Designing a minibinder against FlgB

A phenylalanine, set on a helix among alanines, leucines and polar residues, is the most distinctive feature of this site on FlgB, a flagellar basal body rod protein from Micrococcales. All structures and binding effects here are model predictions, not experimental findings.

Target sequence: MHSRARTPTRAQGKGNRMSVTVNALESALDGLAARQRAIANNLANVNTPQFQATRVQFEQQLARSIAAGDGRVTAAEQPSLEPTRLNGNNVNADTEVLSNEATVLSYQFASQAIKSKLSGVSTAARTS

Starting binder, 72 residues: DDDDYDVFGVGEKERIIDRVDNMPPAMALRVLSDILLILRLLYSHSTDPAERRQIQRLIDRVEAIRARRANQ

Backbone model:
Amino acid sequence: MHSRARTPTRAQGKGNRMSVTVNALESALDGLAARQRAIANNLANVNTPQFQATRVQFEQQLARSIAAGDGRVTAAEQPSLEPTRLNGNNVNADTEVLSNEATVLSYQFASQAIKSKLSGVSTAARTS
Amino acid sequence: DDDDYDVFGVGEKERIIDRVDNMPPAMALRVLSDILLILRLLYSHSTDPAERRQIQRLIDRVEAIRARRANQ
Repeated sequence: MHSRARTPTRAQGKGNRMSVTVNALESALDGLAARQRAIANNLANVNTPQFQATRVQFEQQLARSIAAGDGRVTAAEQPSLEPTRLNGNNVNADTEVLSNEATVLSYQFASQAIKSKLSGVSTAARTS
Repeated sequence: DDDDYDVFGVGEKERIIDRVDNMPPAMALRVLSDILLILRLLYSHSTDPAERRQIQRLIDRVEAIRARRANQ
């Protein structure tokens, strides 16, 4: 290690649970937020001729990143494969509404999971 | 300290899992698969026996829902 001073990694260094877990939960929250934005945009354009809906999928990349010991992924938008209507639009409103509900619940669960992980760190630091 | 009883926040997570069970079956199974990914990640990287037991309780609840839904 070079002798260059580094930003202290640590205020909560004792009990610091640097882990794939925190990276993965942060990546999941980011991906779910991006998915929510894509759903909102699709619904806003449900009647826009020639509009191509987009979707955000990241869970397979996340699982692979976790297995590789990292946990970081960046979600990206991809074209939706829903059938295209005669006006060139492929937004499926019923699917988007259900996907929105699923995304909200997944986000709430991931939020609770990261809160629990960070509270454990905070509790340990407080008792030190 | 009271935090030791529910370090992982099992009650809030059970409530979310139960709300997922109220979704249409195909969508519920998709979200439960995502929840299992998170739970198994937490379990495999946890070294606290109490936390691991709490995570396993949630895994068991999700698996019970999946088994029931598979019969529909």

The binder meets the target mainly through its first two helices and nearby loops. Each variant is made from the current lead, initially this starting design, and compared with it.

1. Is predicted binding worse or better with F8->G and V20->D? Much worse. In the lead, the binder's loop residue F8 rests against target S116 and hydrogen-bonds to it through the backbone, while V20 on helix 1 touches target L105. The variant cannot be placed reliably, so its contacts are unknown. A charge beside leucine or a floppier loop could be responsible.

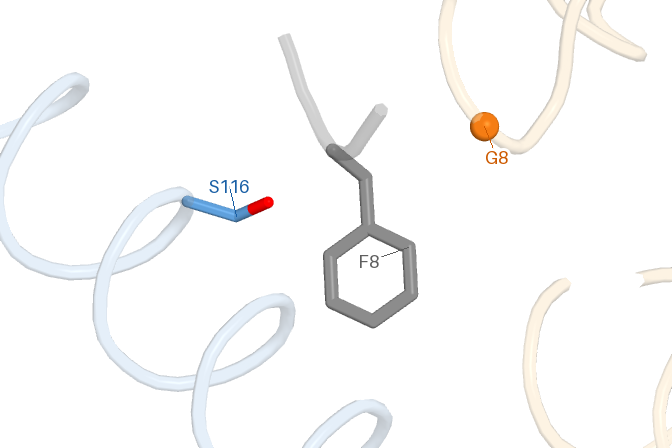
F8->G near target S116, overlaid on the earlier pose, with the old side chain gray, the new residue orange and the target blue. Here and below, any dashes link polar atoms that lie close in one sampled model; the discussion ignores those that don't recur across predictions.

2. I35->R and L37->E: keep or toss, binding-wise? Toss; predicted binding worsens sharply. These helix 2 residues originally touch target F109 and A63, respectively. In an altered pose, the arginine still reaches F109 and hydrogen-bonds to the target's S106 backbone, but the glutamate finds no stable partner. Charges may suit these nonpolar contacts poorly.

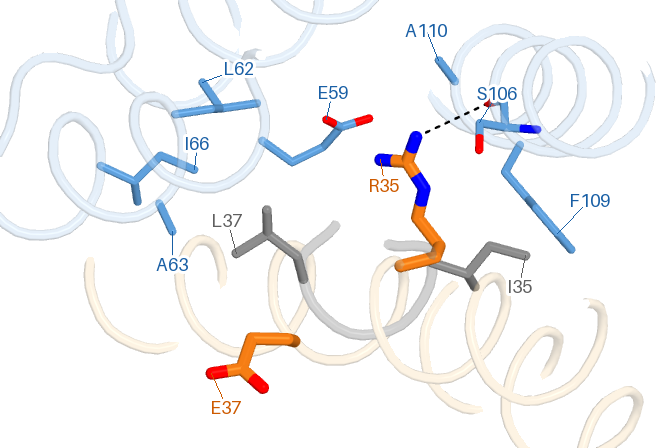
I35->R and L37->E amid target E59, A63, S106 and F109.

3. Would ordering K13->Q with M23->L give me a better binder? No, a roughly equivalent one is predicted, so the lead stays. On helix 1, glutamine retains the lysine's contacts with target F109 and Q112, trading hydrogen bonds to S116 and the Q112 backbone for one to the F109 backbone. In the following loop, leucine keeps target E101 and A102 but loses L105.

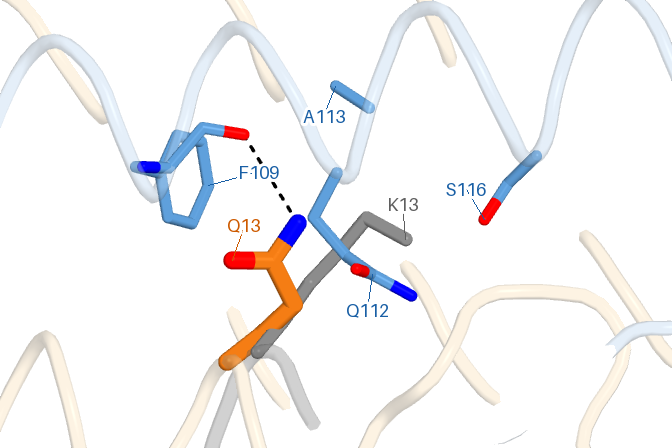
K13->Q beside target F109, Q112 and S116.

4. Is modelled binding worse or better with L41->K and H45->F? Far worse. On helix 2, L41 sits against target T21 and I66, which lysine only grazes. Phenylalanine gains contact with target R17 and T21, where histidine made little. Putting a charge in leucine's largely nonpolar seat may outweigh that gain.

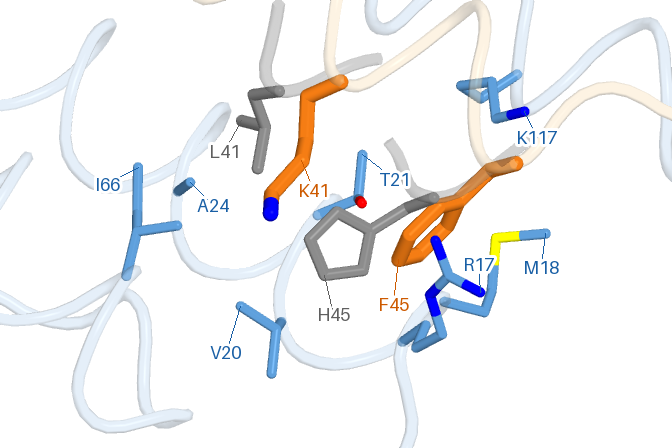
L41->K and H45->F near target R17, T21 and I66.

5. E12->P and N71->S: keep or toss? Toss; computed binding worsens. Binder E12 touches target Q112, whereas proline has no lasting contact, and position 71 on helix 3 has none either way. The pose moves, and binder K13 loses its packing against target F109 and Q112. Proline, lacking a backbone NH, may disturb helix 1.

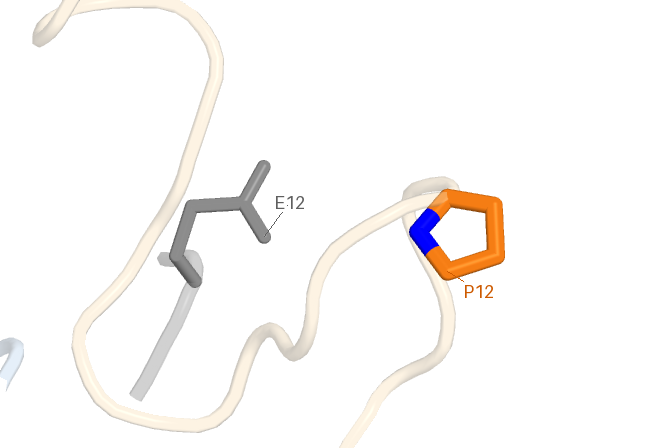
E12->P, with the old binder overlaid on the new pose.

6. Would E12->A with L37->I be a better binder to order? No, the prediction is about level, and neither replacement is adopted. Alanine only brushes target Q112, and isoleucine loosens the leucine's contact with target A63. Binder E51 gains a salt bridge to target K117, which may offset these losses.

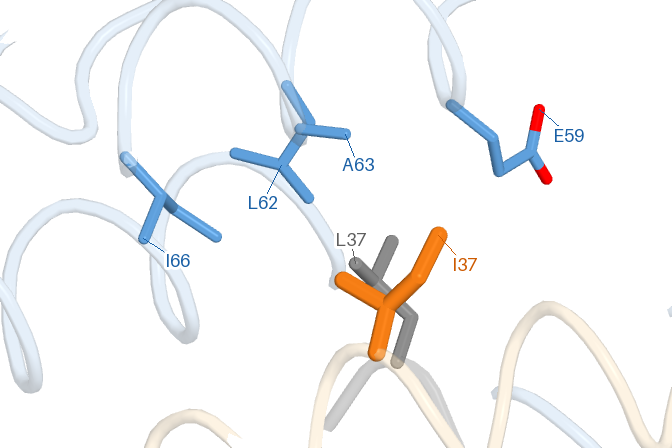
L37->I near target E59, L62, A63 and I66.

7. Is binding expected to be worse or better with R19->K and E51->S? Much worse. On helix 1, lysine touches target L105 just as arginine does, and position 51 on helix 3 has no stable contact before or after. Yet the pose shifts, separating binder I17 from target F109 and binder V20 from target L105. The replaced residues' own contacts do not explain this.

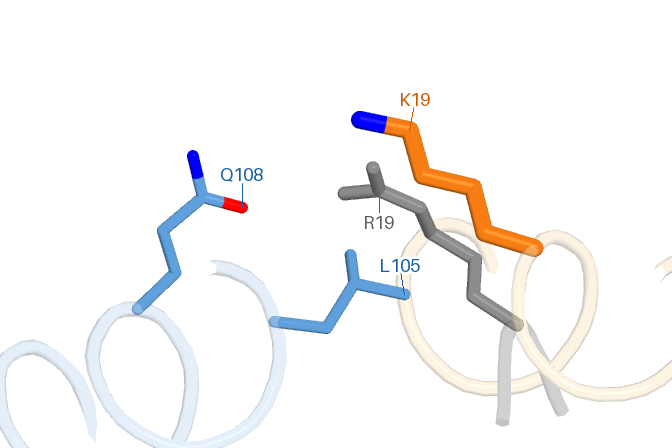
R19->K beside target L105 and Q108.

8. K13->Q and M23->Y: keep or toss? Toss; predicted binding falls steeply. Glutamine touches target F109 and hydrogen-bonds to Q112, without the lysine's bond to S116. Tyrosine keeps target E101 and L105 but loses A102. Variant 3 differs only in having leucine at 23, which points to tyrosine, perhaps too bulky here.

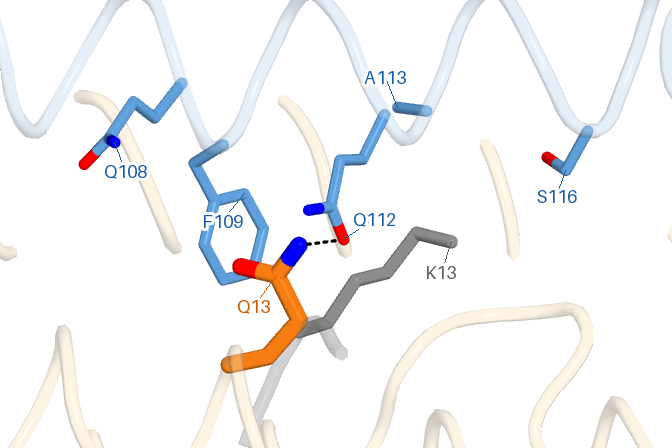
K13->Q among target F109, Q112 and S116.

9. Would ordering F8->A with V20->T give me a better binder? Yes, a better one is predicted, and it becomes the current lead. Alanine gives up the phenylalanine's contact with target S116, and threonine touches target L105 more lightly than valine. Binder D34 gains a hydrogen bond to target S106, which may help, but the contacts do not tell us which replacement matters.

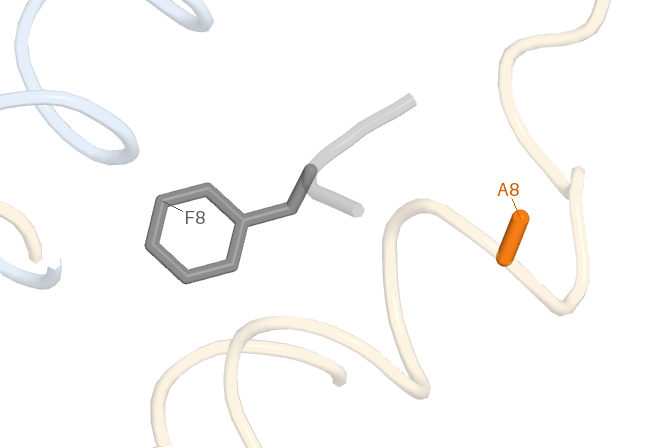
F8->A, with the old binder superimposed on the new pose.

10. Is computed binding worse or better with M23->L and L41->N? Neither; it is about unchanged, so the lead stands. Leucine at 23 adds target A102 to the methionine's contacts with E101 and L105. Asparagine at 41 retains target I66 but loses T21 and A24. A small neutral residue seems tolerable there, at least in this pairing.

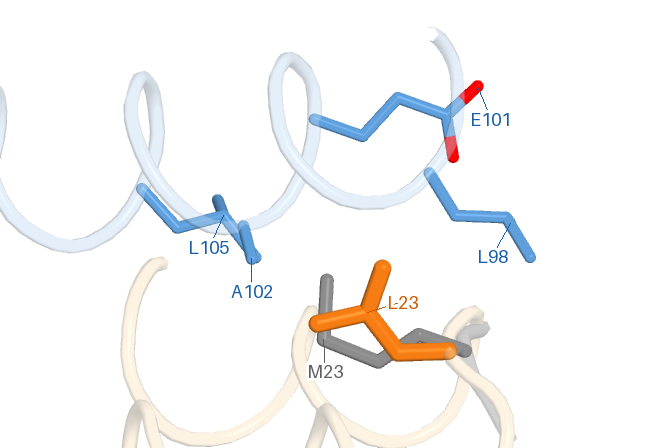
M23->L beside target E101, A102 and L105.

11. D2->P and D34->R: keep or toss? Either; predicted binding is essentially unaffected, and the lead is retained. Loop position 2 has no stable target contact in either form. On helix 2, D34 hydrogen-bonds to target S106 but lies near the like-charged E59. Arginine forms a salt bridge with E59, yet loses the S106 bond and approaches target R35, apparently exchanging one repulsion for another.

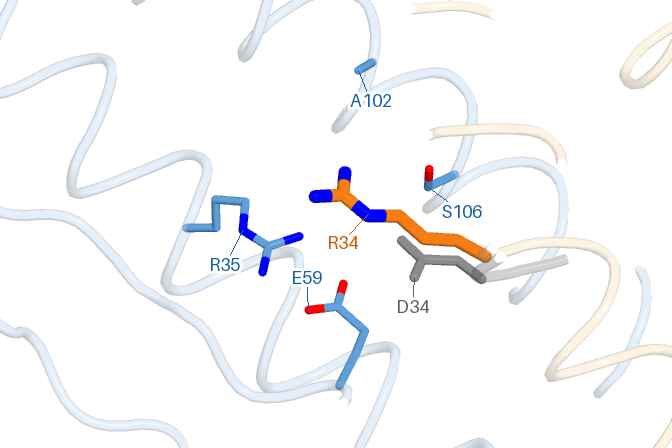
D34->R near target R35, E59 and S106.

12. Would K13->W with I35->M be a better binder to order? No, it is modelled as about equivalent and is set aside. Tryptophan keeps target F109 and Q112 and adds A113, but lacks the lysine's hydrogen bond to S116. Methionine adds target L105 to the isoleucine's F109 contact. Binder D34 loses its bond to target S106, so gains and losses may cancel.

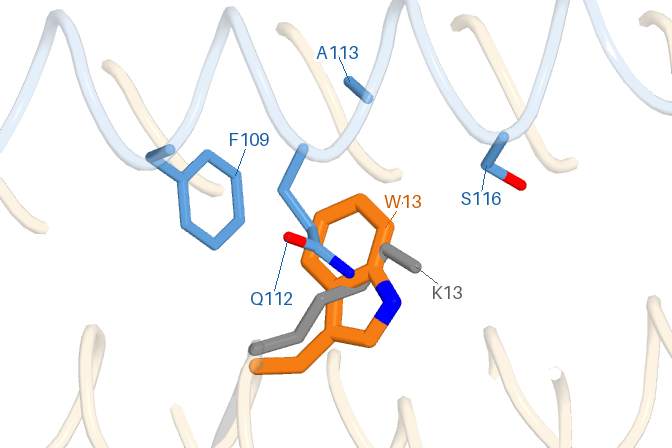
K13->W beside target F109, Q112 and A113.

13. Is predicted binding worse or better with E12->D and L41->R? Far worse. Aspartate preserves the glutamate's contact with target Q112. Arginine leaves the leucine's partners T21 and A24, lying against target A63 and I66, and binder I38 parts from target L25. Together with variant 4, this suggests that position 41 takes a long, positive side chain badly.

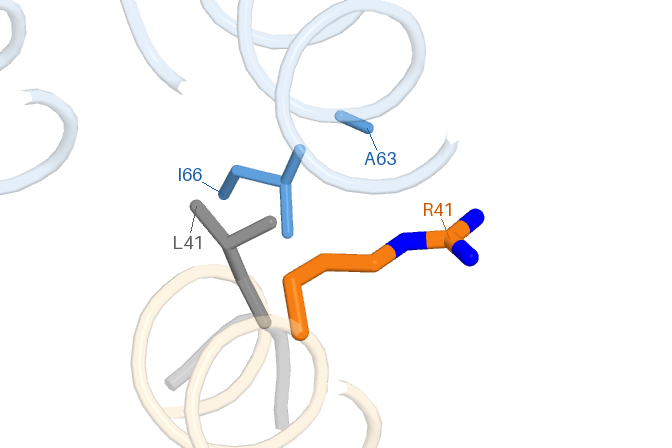
L41->R near target A63 and I66, with the old binder overlaid on the new pose.

14. I17->S and H45->E: keep or toss? Toss; expected binding drops heavily. On helix 1, serine loses the isoleucine's contact with target F109. Position 45 moves from target R17 to T21 and K117. The pose shifts, and binder K13 also stops packing on F109. Losing nonpolar cover for that ring is a plausible cause, though untested alone.

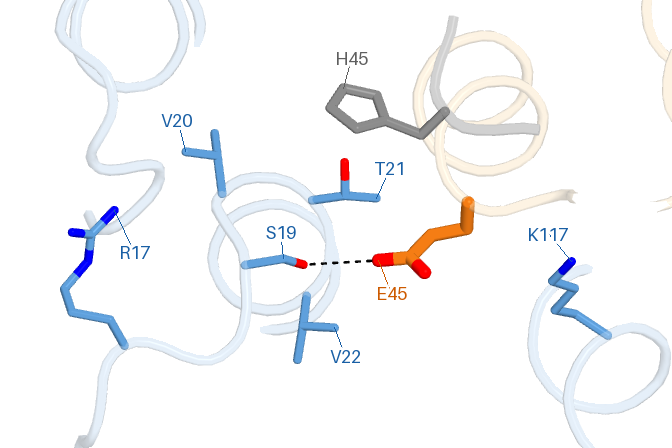
H45->E near target R17, T21 and K117.

15. Would ordering K13->M with M27->A give me a better binder? Yes, by prediction, and it takes over as the current lead. Methionine at 13 gives up the hydrogen bond to target S116, keeps F109 and Q112, and adds A113. On helix 2, alanine sheds most of M27's contact with target L98 and A102. A flexible, uncharged chain may suit the F109 surface, but tryptophan reaches the same residues without a net gain in variant 12, and neither replacement is isolated.

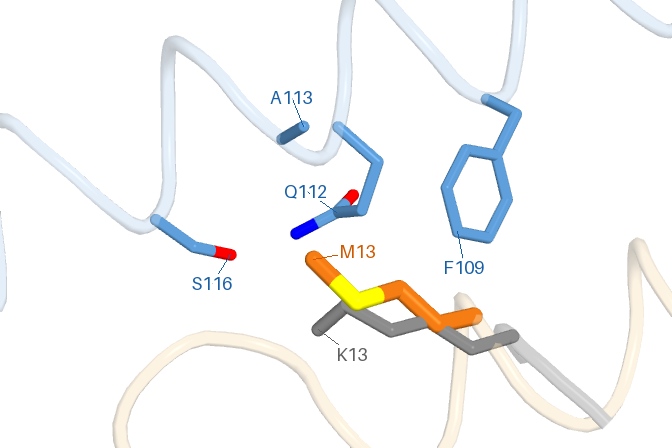
K13->M beside target F109, Q112 and A113.

16. Is modelled binding worse or better with T20->V and V31->G? Much worse. Valine at 20 restores closer contact with target L105. On helix 2, V31 sits against target A102 and L105, while glycine only skims A102 and S106. Binder L37 also loses target A63. Since the starting design accommodates V20, glycine is the likelier culprit, probably leaving a gap and weakening the helix.

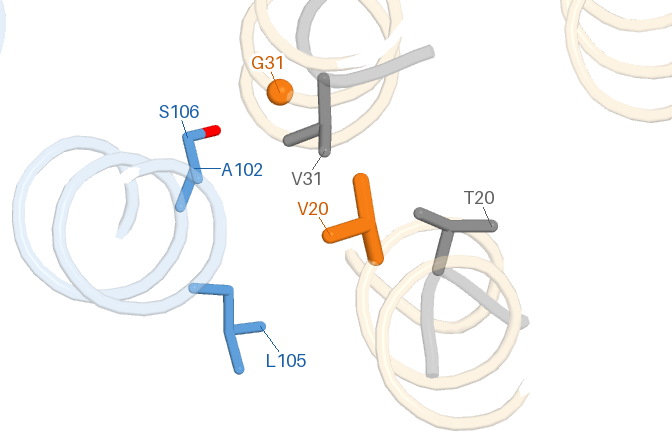
T20->V and V31->G near target A102, L105 and S106.

17. L41->H and E51->Q: keep or toss? Toss; predicted binding worsens. Histidine keeps the leucine's contacts with target T21, A24 and I66, adding target V20 and a hydrogen bond to T21, but both it and binder I38 lose target L25. Glutamine at 51 newly touches target L118 and bonds to the K117 backbone. These additions may not repay the lost nonpolar contact.

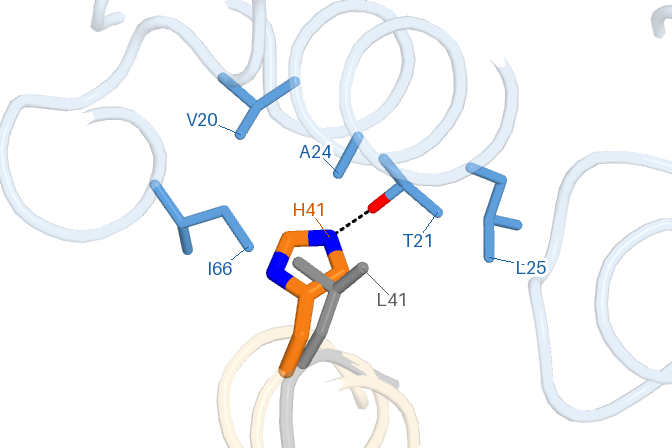
L41->H among target T21, A24, L25 and I66.

The best design is variant 15, carrying F8->A, K13->M, V20->T and M27->A. It is predicted to bind better than the start, with a confidently modelled interface in which binder A8 does make a backbone hydrogen bond to target S116.

Final sequence: DDDDYDVAGVGEMERIIDRTDNMPPAAALRVLSDILLILRLLYSHSTDPAERRQIQRLIDRVEAIRARRANQ

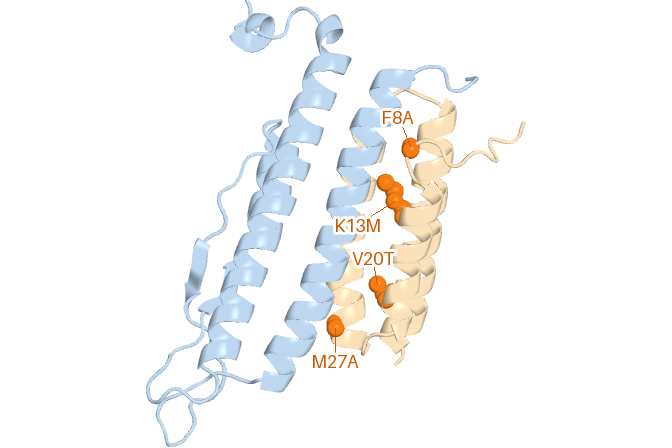
The final complex, with the target pale blue, the binder pale orange and side chains that differ from the start as orange spheres.

The predictions favor nonpolar cover for target F109, supplied by binder M13, I16, I17, I35, I38 and L39. They also favor valine at binder position 31 against target A102 and L105, and leucine at 41 against target T21, A24, L25 and I66, with asparagine tolerated there. Binder position 23 takes methionine or leucine, and 37 leucine or isoleucine. Around this core, binder R19 and D34 hydrogen-bond to target Q108 and S106, although arginine also serves at 34. Binder positions 8 and 27 can be as small as alanine, and threonine suits 20.

Because replacements come in pairs, the cautions are inferences. On the binder, the predictions favor avoiding charges at 20, 35, 37 and 41, histidine at 41, proline at 12, serine at 17, lysine at 19, tyrosine at 23 and glycine at 31. Extra contacts alone do not reliably improve predicted binding.